# Tuning an antibody Fv against a bacterial DUF1107 domain-containing protein

Target, the DUF1107 domain-containing protein: MRVFPVYAPKLIVKHARIFLTGVIWVKDLGRLEFEKGRFLLPRKSLPKVKQAILELNELIEAQNHQTKTA

Starting Fv, with heavy (HC) and light (LC) chains each numbered sequentially: VH: QVQLVQSGAEVKKPGSSVKVSCKASGGNFDDMAIGWVRQAPGQGLEWVGSVITYRNTPNYARKFQGRVTITADKSSNIAYMELTSLRFEDTAVYYCARGIPPQNGPVGFFGLTGLDVWGQGTTVTVSS VL: QSALTQPPSASGSPGQSVTISCTGTYNDIGEFDLVSWYQQHAGKVPKLMIFEVSKRPSGVPDRFSGSKSGNTASLTVSGLQAEDEADYYCSSFDTSLRQWVFGGGTKLTVL

The two are predicted to dock like this:
Amino acid sequence: MRVFPVYAPKLIVKHARIFLTGVIWVKDLGRLEFEKGRFLLPRKSLPKVKQAILELNELIEAQNHQTKTA
Amino acid sequence: QVQLVQSGAEVKKPGSSVKVSCKASGGNFDDMAIGWVRQAPGQGLEWVGSVITYRNTPNYARKFQGRVTITADKSSNIAYMELTSLRFEDTAVYYCARGIPPQNGPVGFFGLTGLDVWGQGTTVTVSS
Amino acid sequence: QSALTQPPSASGSPGQSVTISCTGTYNDIGEFDLVSWYQQHAGKVPKLMIFEVSKRPSGVPDRFSGSKSGNTASLTVSGLQAEDEADYYCSSFDTSLRQWVFGGGTKLTVL
């Protein structure tokens, strides 16, 4: 079981998958941008922010595969 | 205190274009959601579109897709709405408004869940 | 066309409560808490009264309250006062159209 570094990751992912493009604010991470239902990985950001984005996008990908088989 | 001041009234001919400005003072313009809302005479409020200023990320109502361009200039703290191919039906007051910034809590959305600061409105009249 | 349906009018006497509905679907009201409410007096700019279904901005009296149940959001004005006479609009995000929308508006008359 993975421990996500991001508060409320399922809510954040649901928001990104529905709105597709936008910006959210996350405590201790700042603003996160998403486009086409994926969070953008900034060239310059703290390692914790990059890791959070990678984990969020991995969760999005896992949920996309789940809904595809349902 | 955030204030939004819009450009003055415009009288335009059908087929022309209008560009309305919305200057923000106070607050952090780099992290705003600016919505554009219009109201035709005697009618209700209607979304035109929006921009998230951070990366100049627009969203357009389908009714205006292809005729509207909404942008933000972070260097001047001005948002713009340009509407092209004007029709008589585009006669309205055009408002800009700021989306309420993320509130208390660990996650907040930069969106238009609440427009808490409104510009004074810009009357656009389309007549021949 | 608005995806959010409001009654065209509502009325109440001073001191009473009135509730204005805003009906949509799961995709615009039911799923997320994104509903906002605006008051507009004649000739004035709109004023935010409620956001995220039930939150009041600073300076809005607590006699204004918001809620939702299923796919219907509600604005309740208690202790009705003459100054509450205005047009009221709901707004939310329509995920099927991927855009923000307004309801058609409700003219509140204070008898």

However plausible they look, all structures and binding effects here are computed, not measured.

## Variant 1

Together, HC I52Y, P106L and F109Q are predicted to diminish binding relative to the starting design. Originally, HC Ile52 rests on target Val23, HC Pro106 on target Tyr7, and HC Phe109 against target Leu11, His15 and Ile24. The variant cannot be placed reliably, so its contacts are unknown, but polar glutamine seems a poor fit for that largely hydrophobic patch.

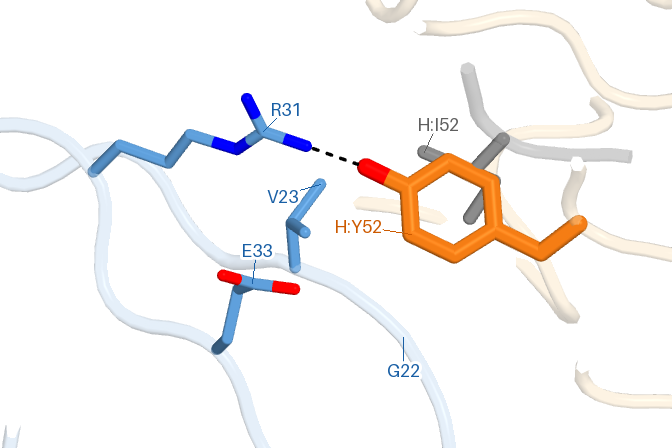
HC I52Y near target Val23, Arg31 and Glu33, with the old side chain gray, the new one orange and target residues blue. Each close-up shows one of several predicted models, with close polar atoms joined by dashes; the text counts only contacts that most of the models share.

## Variant 2

HC F110Q with LC E31D is predicted to diminish binding. HC Phe110 covers target Val23, Ile24 and Trp25, whereas LC Glu31 has no lasting contact. No dependable pose emerges, though losing a nonpolar side chain over that strand is a plausible cost.

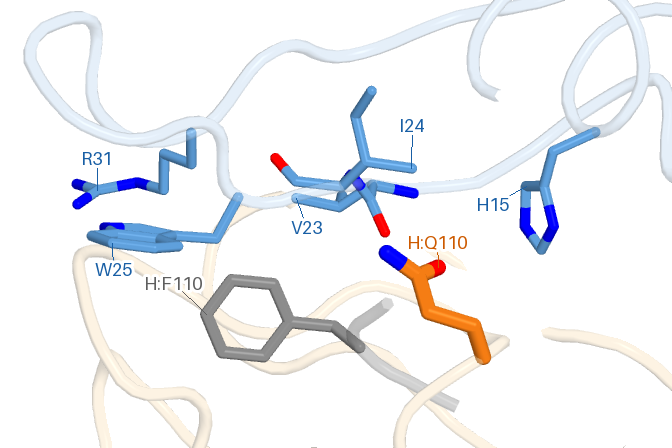
HC F110Q, overlaid on the earlier pose, near target Val23, Ile24 and Trp25.

## Variant 3

HC Y54F, G105R and G108K are predicted to diminish binding, leaving the pose uncertain. Phenylalanine lacks the hydroxyl with which HC Tyr54 can hydrogen-bond to target Glu33. HC Gly105 grazes target Trp25, and HC Gly108 pairs backbones with it, so long side chains may crowd this close approach.

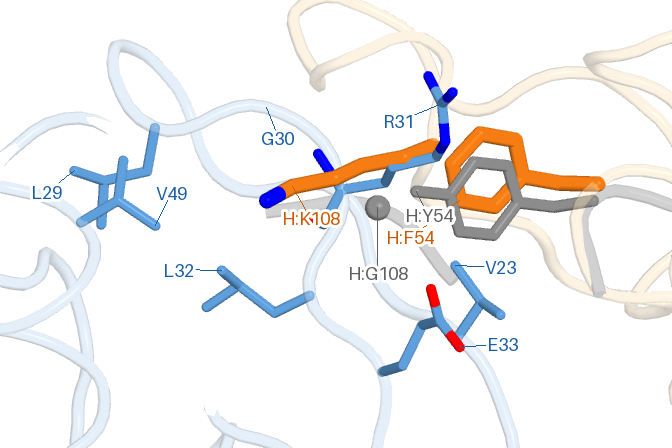
HC Y54F and G108K, overlaid on the earlier pose, near target Val23, Arg31 and Glu33.

## Variant 4

Combining HC Q103E, F110V and T113Y with LC F32L is predicted to boost binding, and all four changes carry forward. HC Val110 covers less than phenylalanine did but forms a backbone hydrogen bond with target Val23, in keeping with valine's preference for strands. HC Tyr113 reaches the target helix where threonine did not, hydrogen-bonding to His15 and leaning on Phe19.

LC Leu32 keeps target Ile18 but gives up Lys14, and HC position 103 still makes no stable contact. No single change can take the credit.

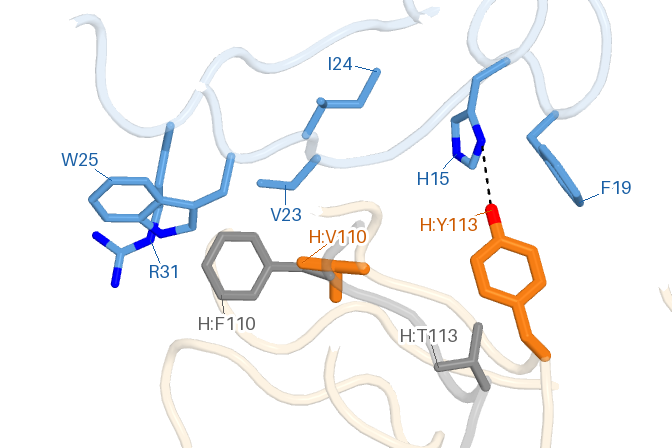
HC F110V and T113Y beside target His15, Phe19, Val23 and Trp25.

## Variant 5

Against the new best design so far, HC V107A, F109H and Y113F are predicted to diminish binding. The pose is unresolved, but each change plausibly takes something from the target helix: bulk against Ile12, a hydrophobic ring against Leu11, and the hydroxyl available to His15, respectively.

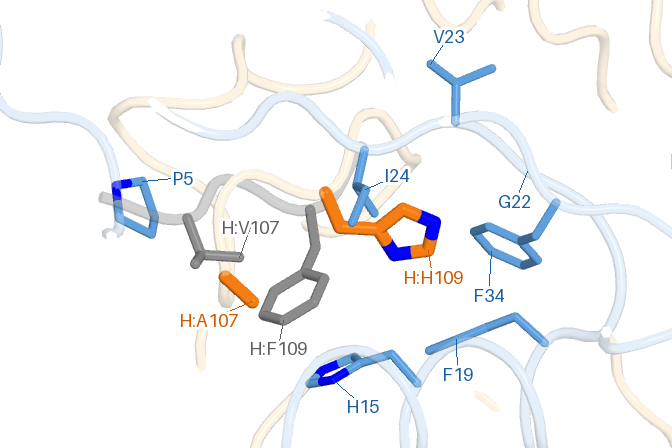
HC F109H and V107A near target His15, Phe19, Ile24 and Phe34.

## Variant 6

HC G105S and V107I are predicted to boost binding greatly, and both are kept. HC Ile107 lies against target Leu11 and His15, where valine met Ile12. HC Ser105 brushes target Pro5, whereas glycine had no lasting contact.

Elsewhere, HC Asp31 and Glu103 gain salt bridges to target Arg2, and HC Pro102 settles on target Trp25. The losses include HC Ile52's contact with target Val23 and HC Pro106's backbone bond to target Lys27. The benefit may therefore come from reseating the CDR-H3 loop as a whole.

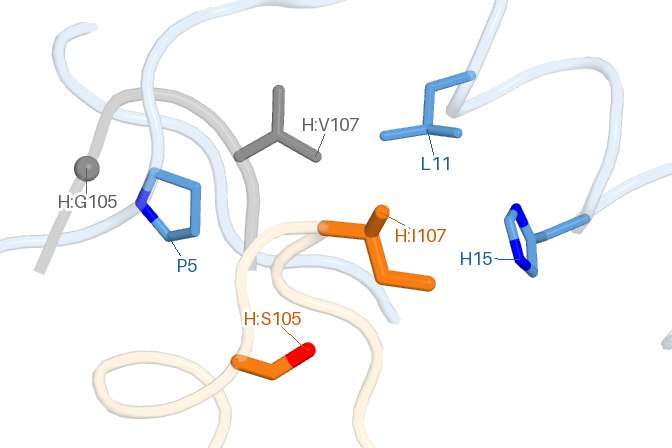
HC V107I and G105S near target Pro5, Leu11 and His15, with the old binder overlaid on the new pose.

## Variant 7

HC N28T, E103R and I107V are predicted to diminish binding sharply. HC Thr28 loses asparagine's faint touch on target Arg2. Reversing the charge at HC 103 removes its salt bridge to Arg2 and its contact with target Phe4, and HC Asp31 lets go of Arg2 too. HC Val107 returns to target Tyr7 and Ile12, suggesting that the loop slips back toward its earlier arrangement.

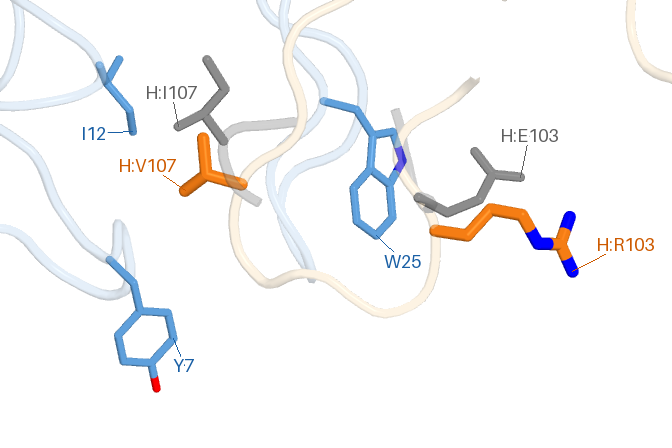
HC I107V and E103R near target Tyr7, Ile12 and Trp25, with the old binder overlaid on the new pose.

## Variant 8

The CDR-H2 changes HC Y54R, R55K and T57L are predicted to diminish binding. HC Tyr54 by now hydrogen-bonds to target Arg31, and arginine replaces that bond with a likely repulsion between positive charges. HC Lys55 keeps the salt bridge to target Glu33 and adds one to Glu35, while HC Leu57 still meets target Thr21. The extra bridge apparently cannot compensate, especially as HC Asp31 releases target Arg2.

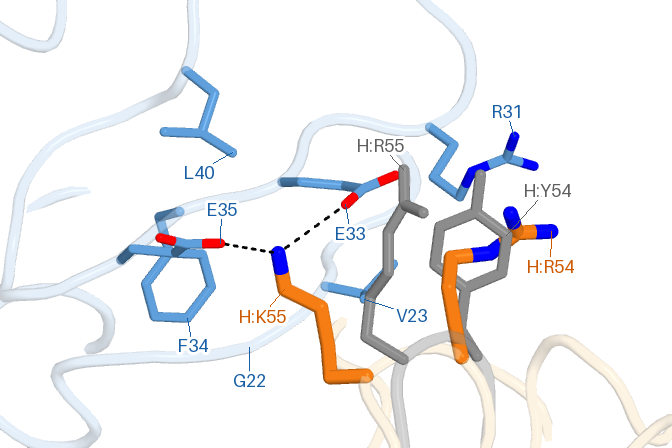
HC Y54R and R55K facing target Val23, Arg31, Glu33 and Glu35.

## Variant 9

For HC Y54F and P102L with LC E31P and T95L, binding is predicted to diminish greatly. HC Phe54 loses the hydrogen bond to target Arg31, and LC Pro31 loses glutamate's backbone-mediated bond to target Lys14. The new leucines preserve contact, HC Leu102 with target Trp25 and LC Leu95 with target Ile18. Both salt bridges to target Arg2 also vanish, so lost polar interactions probably dominate.

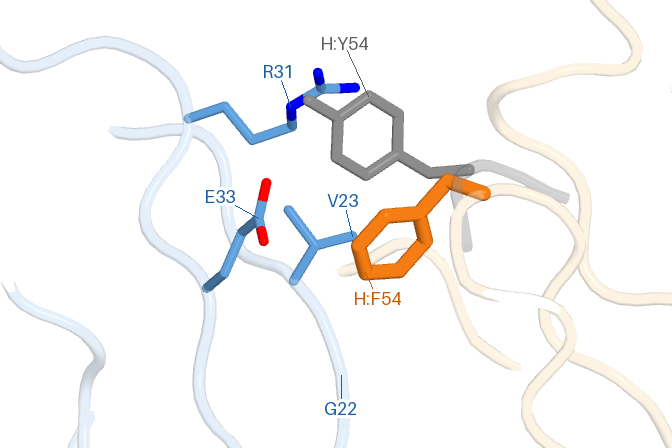
HC Y54F beside target Val23, Arg31 and Glu33.

## Variant 10

HC R55W, I107R and Y113H are predicted to diminish binding severely, and no trustworthy pose results. Tryptophan cannot reproduce HC Arg55's salt bridge to target Glu33. Arginine brings charge where HC Ile107 nestled against target Leu11 and His15, and histidine offers target Phe19 a smaller, more polar ring. Any of these could contribute.

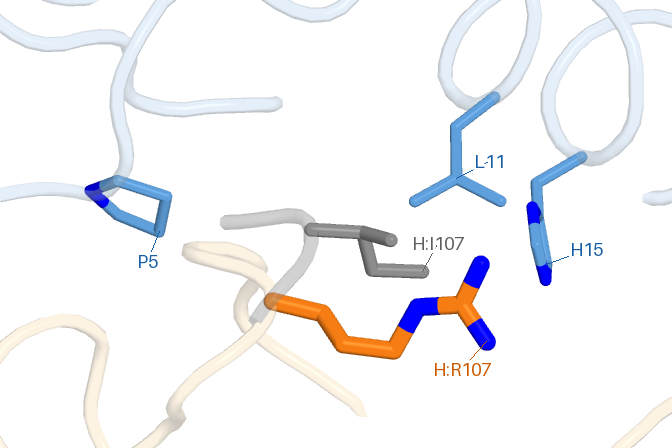
HC I107R, overlaid on the earlier pose, near target Pro5, Leu11 and His15.

## Variant 11

With HC I52L, HC P106K and LC Q99E, binding is predicted to get a boost, making this the best design so far. The contacts do not explain why. HC Leu52 only skims target Thr21 and Gly22, HC Lys106 grazes target Pro5 as proline did, and LC position 99 remains out of steady contact. HC Tyr113 even loses target Phe19.

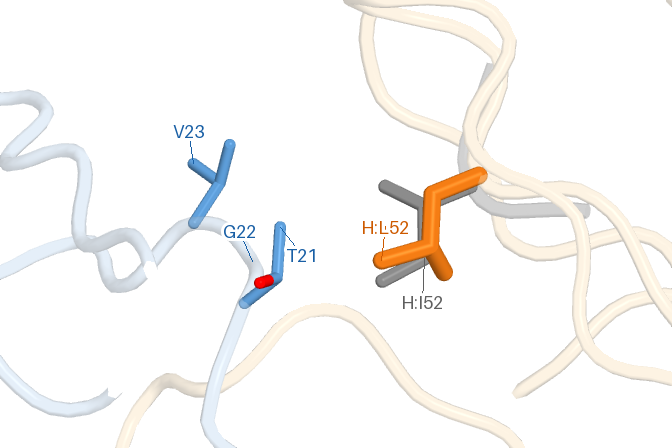
HC I52L near target Thr21, Gly22 and Val23.

## Variant 12

HC D31Y and T57S, joined by LC L34I, are predicted to diminish binding. HC Tyr31 still touches target Trp25 and hydrogen-bonds to Arg31, but a neutral ring cannot replace aspartate's salt bridges to target Arg2 and Arg31. HC Ser57 loosens its hold on target Thr21, as does LC Ile34 on target Phe19. HC Tyr113 and LC Trp100 move onto Phe19, but HC Phe109 leaves it.

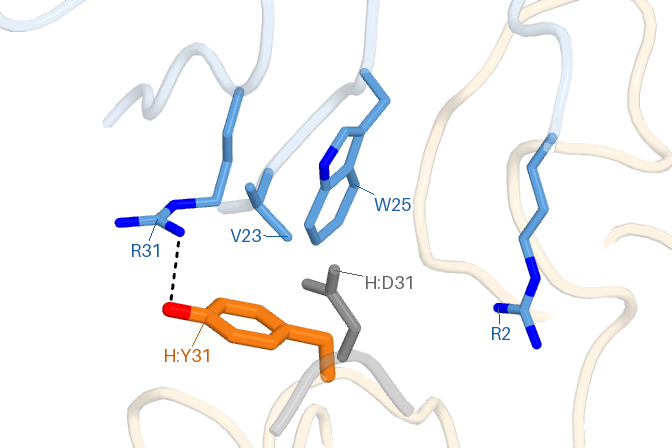
HC D31Y among target Arg2, Trp25 and Arg31.

## Variant 13

The pair HC E103P and V110L is predicted to diminish binding substantially. HC Leu110 keeps valine's backbone bond and side-chain contact with target Val23, whereas HC Pro103 abandons target Arg2 and Phe4. The pose shifts, and HC Asp31 parts from target Trp25. Losing the glutamate looks the likelier cause, although it is not tested alone.

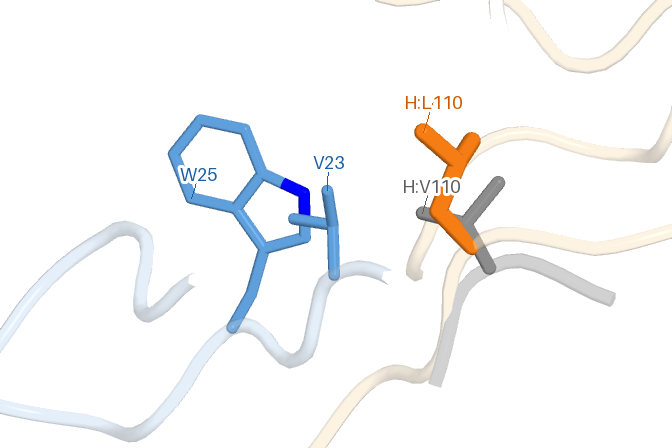
HC V110L beside target Val23 and Trp25.

## Variant 14

HC D31E, K106W and G108E are predicted to diminish binding drastically, with no reliable placement on the target. Glutamate at HC 31 keeps the charge but lengthens its reach toward target Arg2 and Arg31, and tryptophan adds bulk near target Pro5. As in variant 3, a side chain at HC 108 may obstruct backbone pairing with target Trp25.

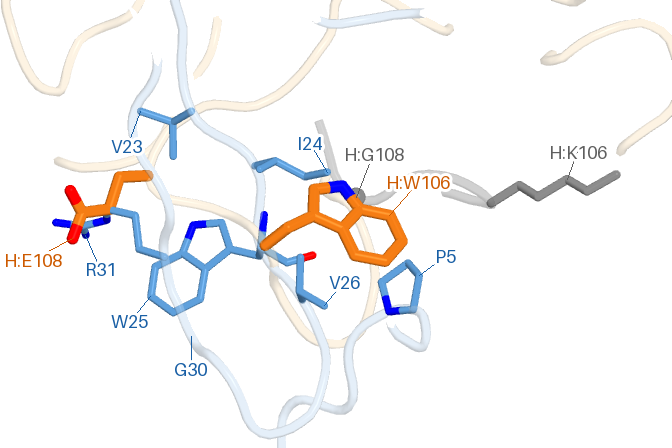
HC G108E and K106W, overlaid on the earlier pose, near target Pro5, Ile24 and Trp25.

## Variant 15

HC S105G with LC F93M is predicted to diminish binding strongly. LC Met93 keeps target Phe19 but loses Ile18, which the aromatic ring also covered. HC Gly105 grazes target Lys27 instead of Pro5, the pose moves, and HC Glu103 loses target Arg2 and Phe4. Serine may help hold the loop's shape, but either change could drive the shift.

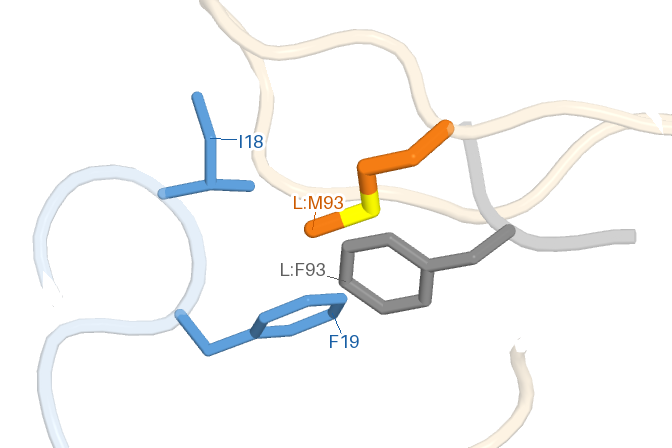
LC F93M beside target Ile18 and Phe19.

## What this target wants from a binder

Variant 11 is the best overall and is predicted to bind far better than the start, with a moderately confident modelled interface. It carries HC I52L, Q103E, G105S, P106K, V107I, F110V and T113Y, plus LC F32L and Q99E.

Final sequence: VH: QVQLVQSGAEVKKPGSSVKVSCKASGGNFDDMAIGWVRQAPGQGLEWVGSVLTYRNTPNYARKFQGRVTITADKSSNIAYMELTSLRFEDTAVYYCARGIPPENSKIGFVGLYGLDVWGQGTTVTVSS VL: QSALTQPPSASGSPGQSVTISCTGTYNDIGELDLVSWYQQHAGKVPKLMIFEVSKRPSGVPDRFSGSKSGNTASLTVSGLQAEDEADYYCSSFDTSLREWVFGGGTKLTVL

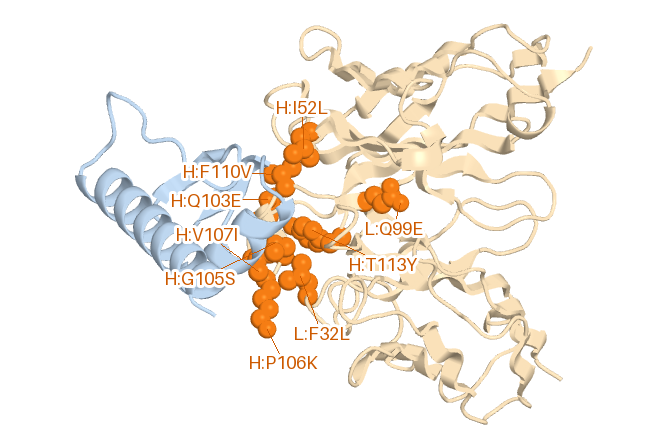
The final complex, with the target pale blue, the binder pale orange and changed side chains as orange spheres.

Around the target helix, the predictions favor hydrophobic side chains. HC Ile107 meets target Leu11 and His15, while HC Phe109 spans target Ile12, His15, Ala16, Phe19, Ile24 and Phe34. LC Leu32, Leu34 and Phe93 together cover target Ile18 and Phe19.

Along the target strand, they favor backbone pairing, with HC Gly108 opposite Trp25 and nonpolar HC Val110 opposite Val23. Small HC Ser105 accompanies the preferred loop arrangement.

The target's charged residues are best met by complementary partners: acidic HC Asp31 and Glu103 for Arg2, HC Asp31 and hydrogen-bonding Tyr54 for Arg31, and basic HC Arg55 for Glu33.

With the caveat that changes always come in groups, the predictions argue against polar or charged replacements at HC 107, 109 and 110, long side chains at HC 108, giving up tyrosine at HC 54, and anything that breaks the salt bridges to target Arg2.